# Designing a minibinder against Parabasalia profilin

Target, profilin from Parabasalia: MSWTQFIDLLGTNITSAGIFRFDGESLAATKDFSITPEETVKLLDMYNKGSAFLSETFTFKGVEYSILRADSENIQMRYHSAGLMVSKCKSCFIFAYHTDRVQAQNCYEAVVHVANILRSYGY

Starting binder: MSEEEKRRKIEEYLREMRVAINFLRQLAEIVENGGELDPEERDFFIIAIDMLETLVRKLREVLAQ

Co-folded model of the target and the binder:
Amino acid sequence: MSWTQFIDLLGTNITSAGIFRFDGESLAATKDFSITPEETVKLLDMYNKGSAFLSETFTFKGVEYSILRADSENIQMRYHSAGLMVSKCKSCFIFAYHTDRVQAQNCYEAVVHVANILRSYGY
Amino acid sequence: MSEEEKRRKIEEYLREMRVAINFLRQLAEIVENGGELDPEERDFFIIAIDMLETLVRKLREVLAQ
Repeated sequence: MSWTQFIDLLGTNITSAGIFRFDGESLAATKDFSITPEETVKLLDMYNKGSAFLSETFTFKGVEYSILRADSENIQMRYHSAGLMVSKCKSCFIFAYHTDRVQAQNCYEAVVHVANILRSYGY
Repeated sequence: MSEEEKRRKIEEYLREMRVAINFLRQLAEIVENGGELDPEERDFFIIAIDMLETLVRKLREVLAQ
């Protein structure tokens, strides 16, 4: 069994997604979905900043996303009708992208659902 | 709950059950090829079993409504 099944569990409420270790190593991902070391460091730094980060942005593959909401586990971001959803687990994080064909709340719920499964087993 | 919402839940539960079954199929292949499960693979096997247990219960509840 591989980490790929957790990507499959996300279903159709994501367009692209991956599961990464905190150093940016890919455990599983949809085709061509990756994160750079610089992007990984920025994401993890955002989790360390607490509630003051809503005025910040996150640049991913040259696109600047605004942060809509976040807590210690979940960060939801938007660029027009497209978005990013990140959920930080104990040893990895799930990072998903959705186009305007997917509702942001549905992507959020899909990512949180899979992340909660991983967290409950120590991951 | 509306009939449309009920149908949507049934479809989603069945989709997730198929994912869990695929977890088990991959694990069975490892064992059939003479391999042993490492700790992570064992965790994923248990996750798949727990998912199926939960999904069967939820499906039964929705169908009973």

All structures and binding changes here are computed predictions, not experimental observations.

## Serine in place of Phe23, tryptophan in place of Met51

How does this variant compare with the starting binder?

Predicted binding is weaker. In the binder's first helix, Phe23 lies against the target's Met1, Gln5 and Phe6, whereas little serine only hydrogen-bonds to the Met1 backbone. In the second helix, position 51 trades the target's Leu9 for His113 and Ile117. Either substitution could be responsible, and neither is kept.

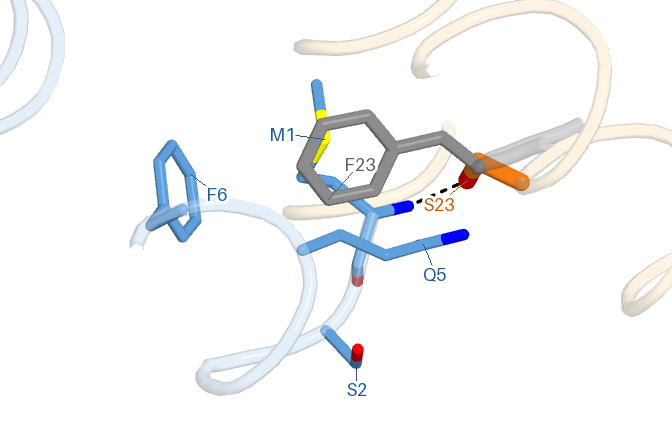
Serine in place of Phe23 near target Met1, Gln5 and Phe6, with the old side chain gray, the new orange and the target blue. In every panel, a dashed line is a polar contact in that particular model; the text goes by what most predictions agree on, which may be fewer bonds.

## Glutamate in place of Gln26, isoleucine in place of Glu32

What follows from these first-helix substitutions?

The variant is expected to be a stronger binder and becomes the current lead. Gln26 only grazes the target's Met1, Ser2 and Gln5, while glutamate accepts a hydrogen bond from Gln5. Position 32 makes no lasting contact either way. The new bond is a plausible cause, though untested alone.

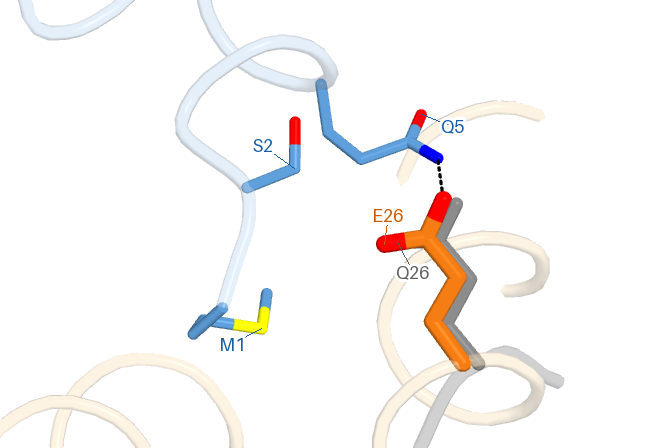
Glutamate in place of Gln26, near target Met1, Ser2 and Gln5.

## Arginine in place of Glu16, serine in place of Asp43

Can the current lead spare two negative charges?

The predicted effect is negative. Like Glu16 in the first helix, arginine touches the target's Leu9 and hydrogen-bonds to His113. In the second helix, serine preserves Asp43's bond to the target's Tyr123. The contacts do not explain the decline.

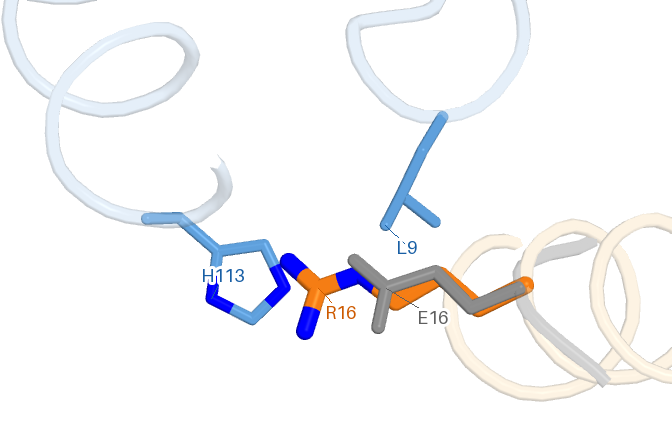
Arginine in place of Glu16, near target Leu9 and His113.

## Tyrosine in place of Glu16, methionine in place of Phe44

What if one position gains a ring and another loses one?

Predicted binding is much weaker, and the binder cannot be placed reliably. The substitutions remove both the carboxylate bonded to the target's His113 and a second-helix ring nestled among its Trp3, Phe6 and Tyr123. Either loss could matter.

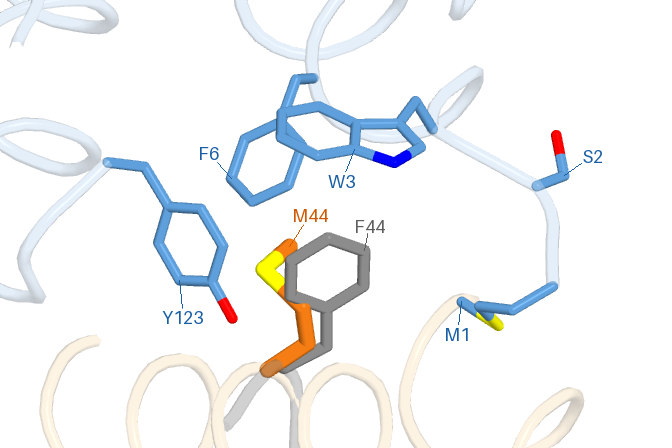
Methionine in place of Phe44, overlaid on the earlier pose near target Trp3, Phe6 and Tyr123.

## Threonine in place of Glu16, leucine in place of Met51

How do two branched side chains fare?

This variant is expected to be a weaker binder. Threonine, shorter than glutamate, loses the bond to the target's His113 and scarcely reaches Leu9. Leucine maintains Met51's contact with Leu9, so suspicion falls on position 16.

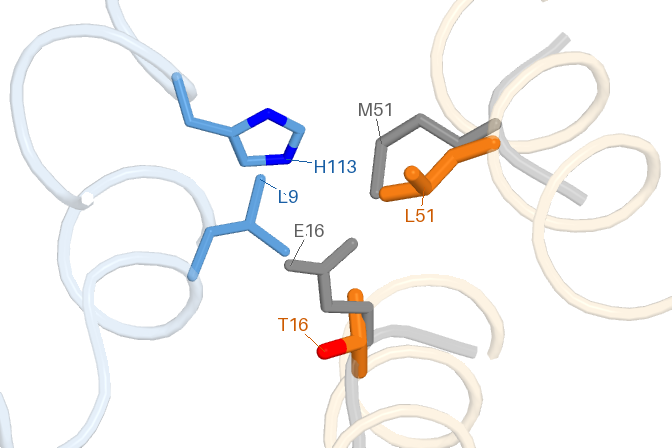
Threonine in place of Glu16 and leucine in place of Met51, near target Leu9 and His113.

## Threonine in place of Val19

Does swapping a methyl for a hydroxyl matter?

Predicted binding is weaker. Val19, in the first helix, rests against the target's Gln5, Asp8 and Leu9. Threonine has a similar shape but loses Asp8 and gains no hydrogen bond to the target, suggesting that this spot prefers a nonpolar group.

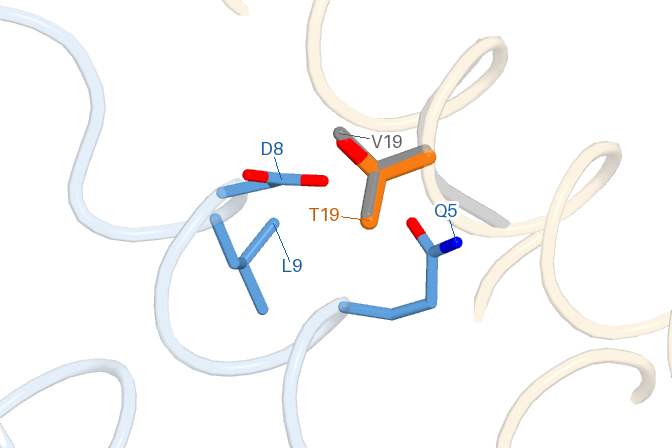
Threonine in place of Val19, near target Gln5, Asp8 and Leu9.

## Lysine in place of Arg15, arginine in place of Glu16

What happens with these neighboring positive charges?

The predicted effect is strongly negative. Arg15 hydrogen-bonds to the target's backbone at Asp8 and Leu9, while lysine merely brushes Gly11 and Thr12. Arg16 touches the target's Leu9 and His113, this time without a hydrogen bond. Both losses may contribute.

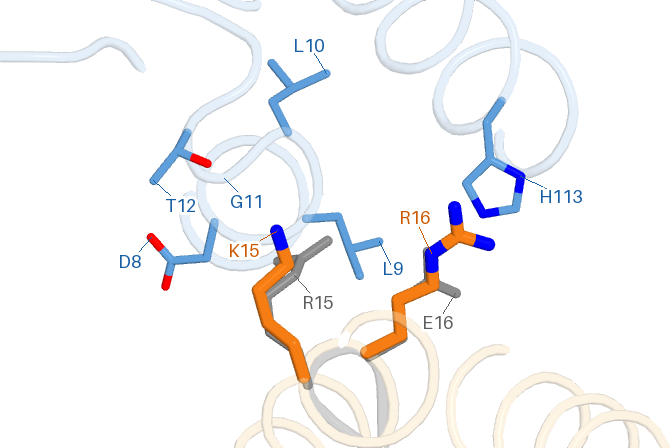
Lysine in place of Arg15 and arginine in place of Glu16, near target Asp8, Leu9 and His113.

## Phenylalanine in place of Arg15

How does an aromatic ring do here?

Predicted binding is much weaker. The ring meets the target's Gly11 but cannot donate hydrogen bonds to the Asp8 and Leu9 backbone. Since lysine also loses those bonds, arginine's long reach and forked set of donors probably matter.

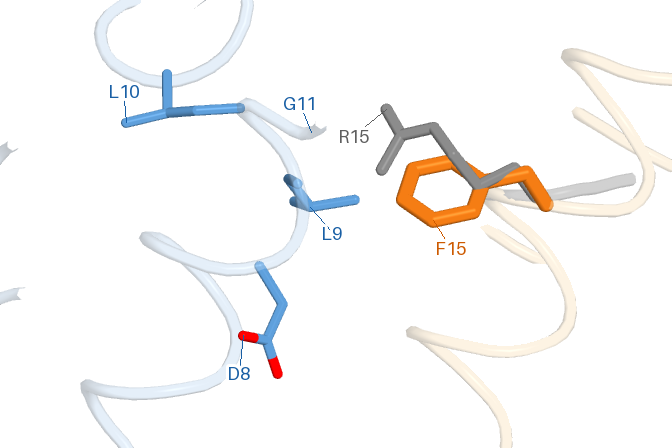
Phenylalanine in place of Arg15, near target Asp8, Leu9 and Gly11.

## Isoleucine in place of Val19, leucine in place of Ile47

What comes of two conservative substitutions?

The variant is expected to be a far weaker binder, with no dependable placement on the target. Val19 normally meets the target's Gln5, Asp8 and Leu9, and Ile47, in the second helix, meets Phe6 and Tyr121. Extra bulk or shifted branching may spoil a close fit, but the culprit is unclear.

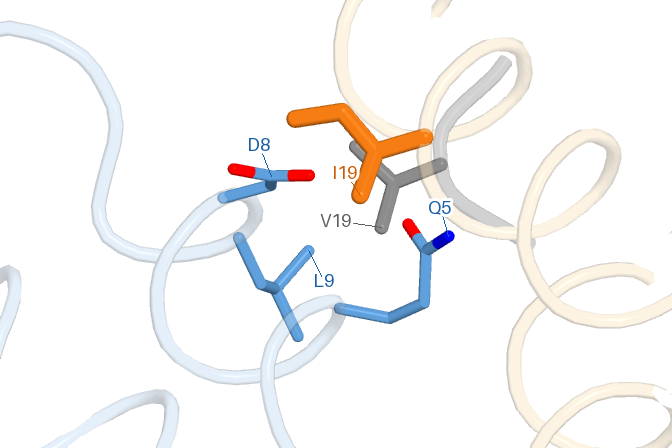
Isoleucine in place of Val19, overlaid on the earlier pose near target Gln5, Asp8 and Leu9.

## Leucine in place of Glu16

How does a nonpolar side chain compare?

Predicted binding is much weaker. Leucine retains contact with the target's Leu9 but cannot hydrogen-bond to His113. This lone substitution suggests that glutamate's polar tip supplies something hydrophobic contact cannot replace.

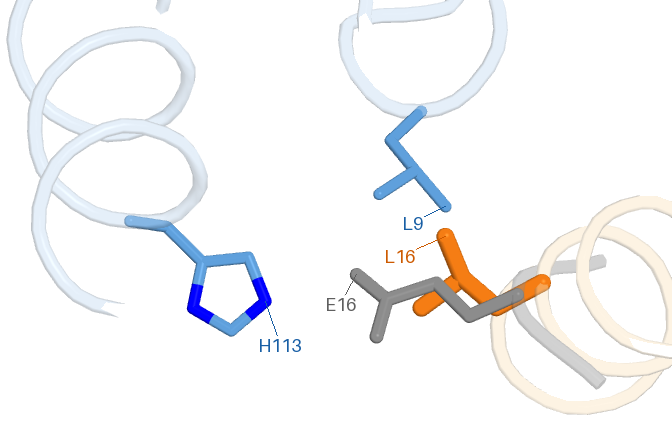
Leucine in place of Glu16, near target Leu9 and His113.

## Lysine in place of Glu40

What does reversing this second-helix charge do?

The predicted effect is sharply negative, and the binder's position becomes uncertain. Glu40 lies against the target's Trp3 and Tyr123 and hydrogen-bonds to Trp3. Lysine's amine cannot accept a bond from tryptophan's ring NH, which may explain the loss.

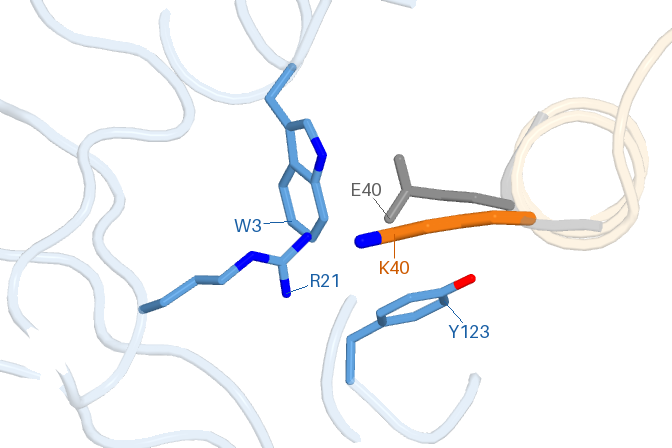
Lysine in place of Glu40, overlaid on the earlier pose near target Trp3, Arg21 and Tyr123.

## Methionine in place of Phe23

How does a flexible chain compare with the ring?

Predicted binding is stronger, making this variant the current lead, with Glu26 and Ile32 retained. In the previous lead, Phe23 contacts the target's Gln5 and Phe6. Methionine keeps both and also reaches Met1. It probably molds to this patch better than a rigid ring while offering nonpolar surface that serine lacks.

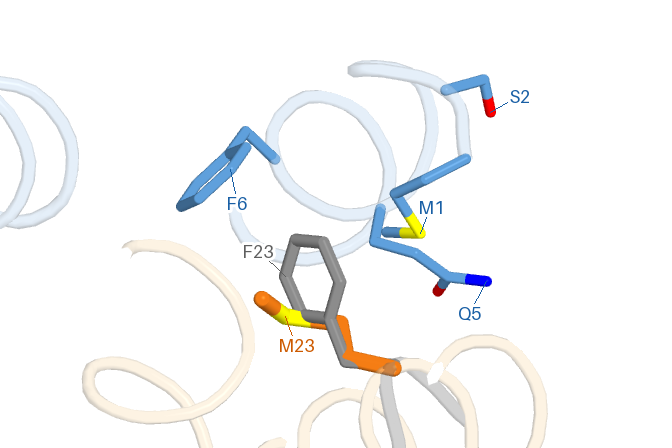
Methionine in place of Phe23, near target Met1, Gln5 and Phe6.

## Tryptophan in place of both Phe44 and Met51

What do two large rings bring to the second helix?

This variant is expected to be a much weaker binder. Trp44 adds contact with the target's Leu118 and a hydrogen bond to Tyr123. Trp51 reaches beyond Leu9 to Phe6, Ile117 and Tyr121, and the binder's Ile47 now meets Tyr123. However, Arg15 loses its backbone bonds to the target, and Val19 loses Asp8. The added bulk may displace the first helix.

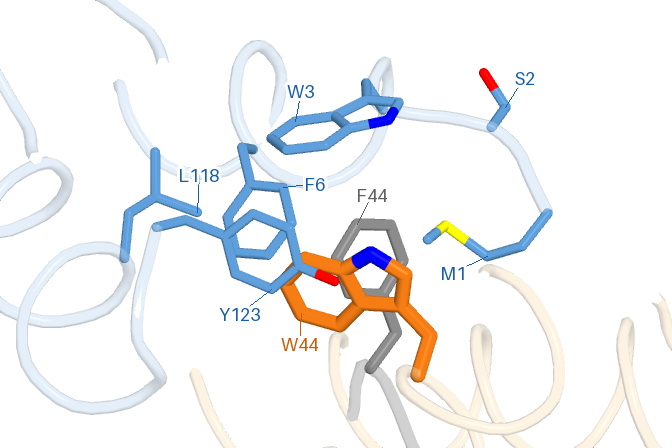
Tryptophan in place of Phe44, near target Trp3, Phe6, Leu118 and Tyr123.

## Aspartate in place of Glu16

What if the charge stays but the chain shortens?

Predicted binding is far weaker. Aspartate still touches the target's Leu9 but misses His113, and the binder's neighboring Arg15 loses its bonds to the target backbone. Length appears to matter as well as charge.

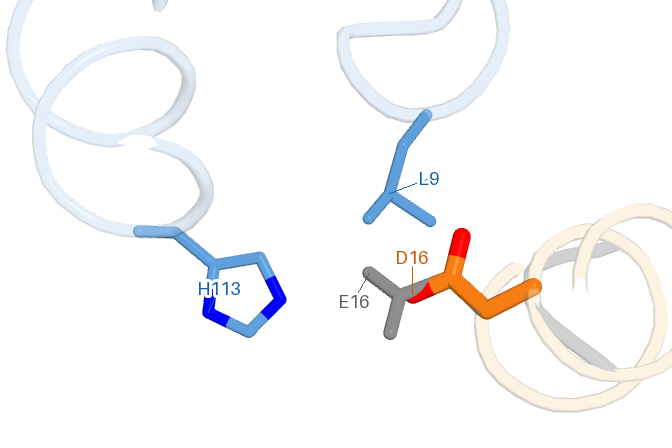
Aspartate in place of Glu16, near target Leu9 and His113.

## Leucine in place of Met51

What does this substitution do alone?

Predicted binding is essentially unchanged, so the current lead stands. Both side chains offer similar hydrophobic contact with the target's Leu9. This supports blaming Thr16 for the earlier paired decline.

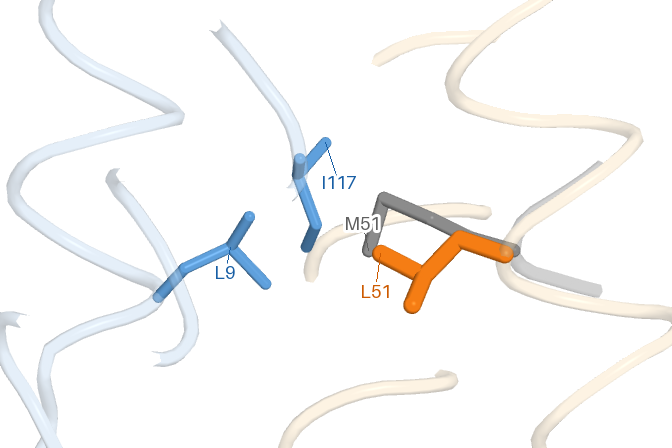
Leucine in place of Met51, near target Leu9 and Ile117.

## Lysine in place of Glu36, leucine in place of Met51

Does adding a charge reversal in the binder's loop matter?

The predicted effect is neutral, and Glu36 and Met51 stay. Neither residue at position 36 engages the target consistently, and leucine again meets the target's Leu9.

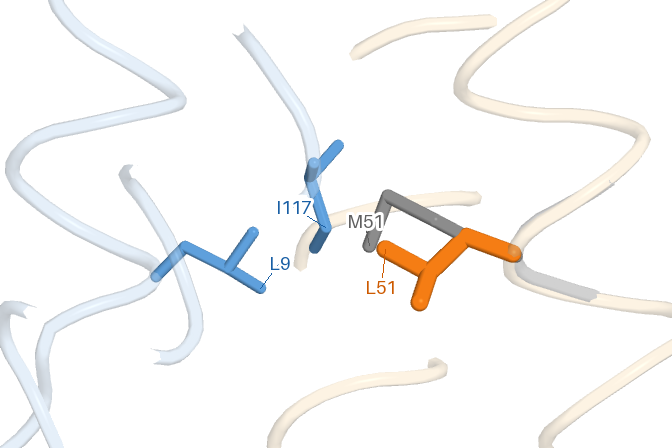
Leucine in place of Met51, beside target Leu9 and Ile117.

## Leucine in place of Ile46

What comes of moving this second-helix branch point?

The variant is expected to bind about as well as the current lead, which stands. Ile46 skims the target's Tyr121, while leucine settles against it and adds a backbone hydrogen bond. The binder's Asp43 also gains contact with Tyr121. Why these additions bring no benefit is unclear.

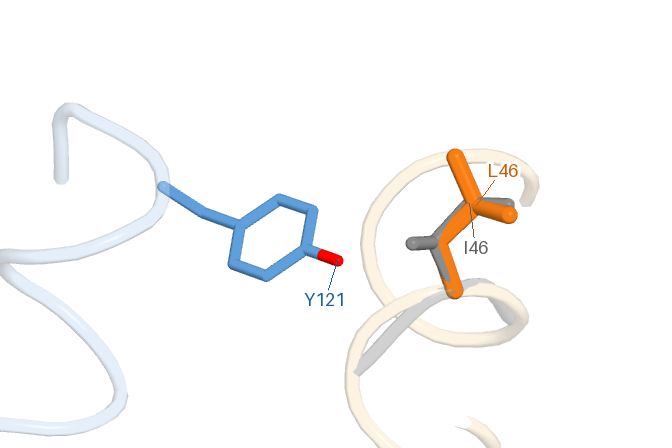
Leucine in place of Ile46, near target Tyr121.

## Glutamine in place of Glu41

What does neutralizing this second-helix charge do?

Predicted binding hardly changes, and Glu41 stays. Glutamate only brushes the target's Met1 and glutamine has no persistent contact, so little seems to be at stake.

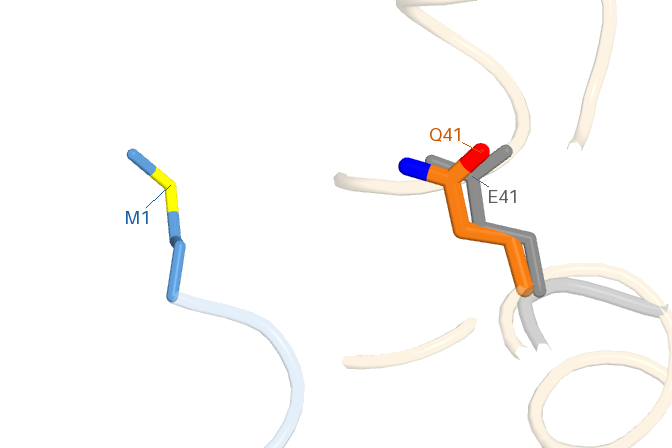
Glutamine in place of Glu41, near target Met1.

## What the predictions favor

The best design overall carries Met23, Glu26 and Ile32. It has a confidently modelled interface and is expected to be a stronger binder than the starting design.

Final binder: MSEEEKRRKIEEYLREMRVAINMLRELAEIVINGGELDPEERDFFIIAIDMLETLVRKLREVLAQ

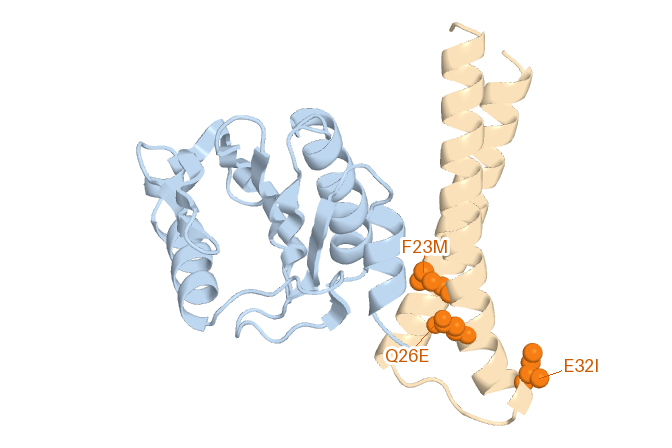
The final complex, with the target pale blue, the binder pale orange and side chains changed from the start as orange spheres.

The predictions favor a close-fitting nonpolar center on the binder: valine at 19 against the target's Leu9, methionine at 23 across Met1, Gln5 and Phe6, and methionine or leucine at 51. Phe44 and Ile47 cover the target's aromatic residues and seem worth keeping, though they were changed only in pairs.

Around that center, the binder needs well-placed hydrogen bonds: Arg15 to the target's Asp8 and Leu9 backbone, Glu16 to His113, Glu40 to Trp3 and probably Glu26 to Gln5. Asp43 and the untested Asp50 also bond to the target's Tyr123 and Tyr121, respectively.

Binder positions 36, 41 and 46 tolerate the substitutions tried. The predictions argue against replacing Arg15 or Glu16, reversing the charge at 40, putting a polar group at 19, or adding bulk that gains contacts at the expense of existing hydrogen bonds.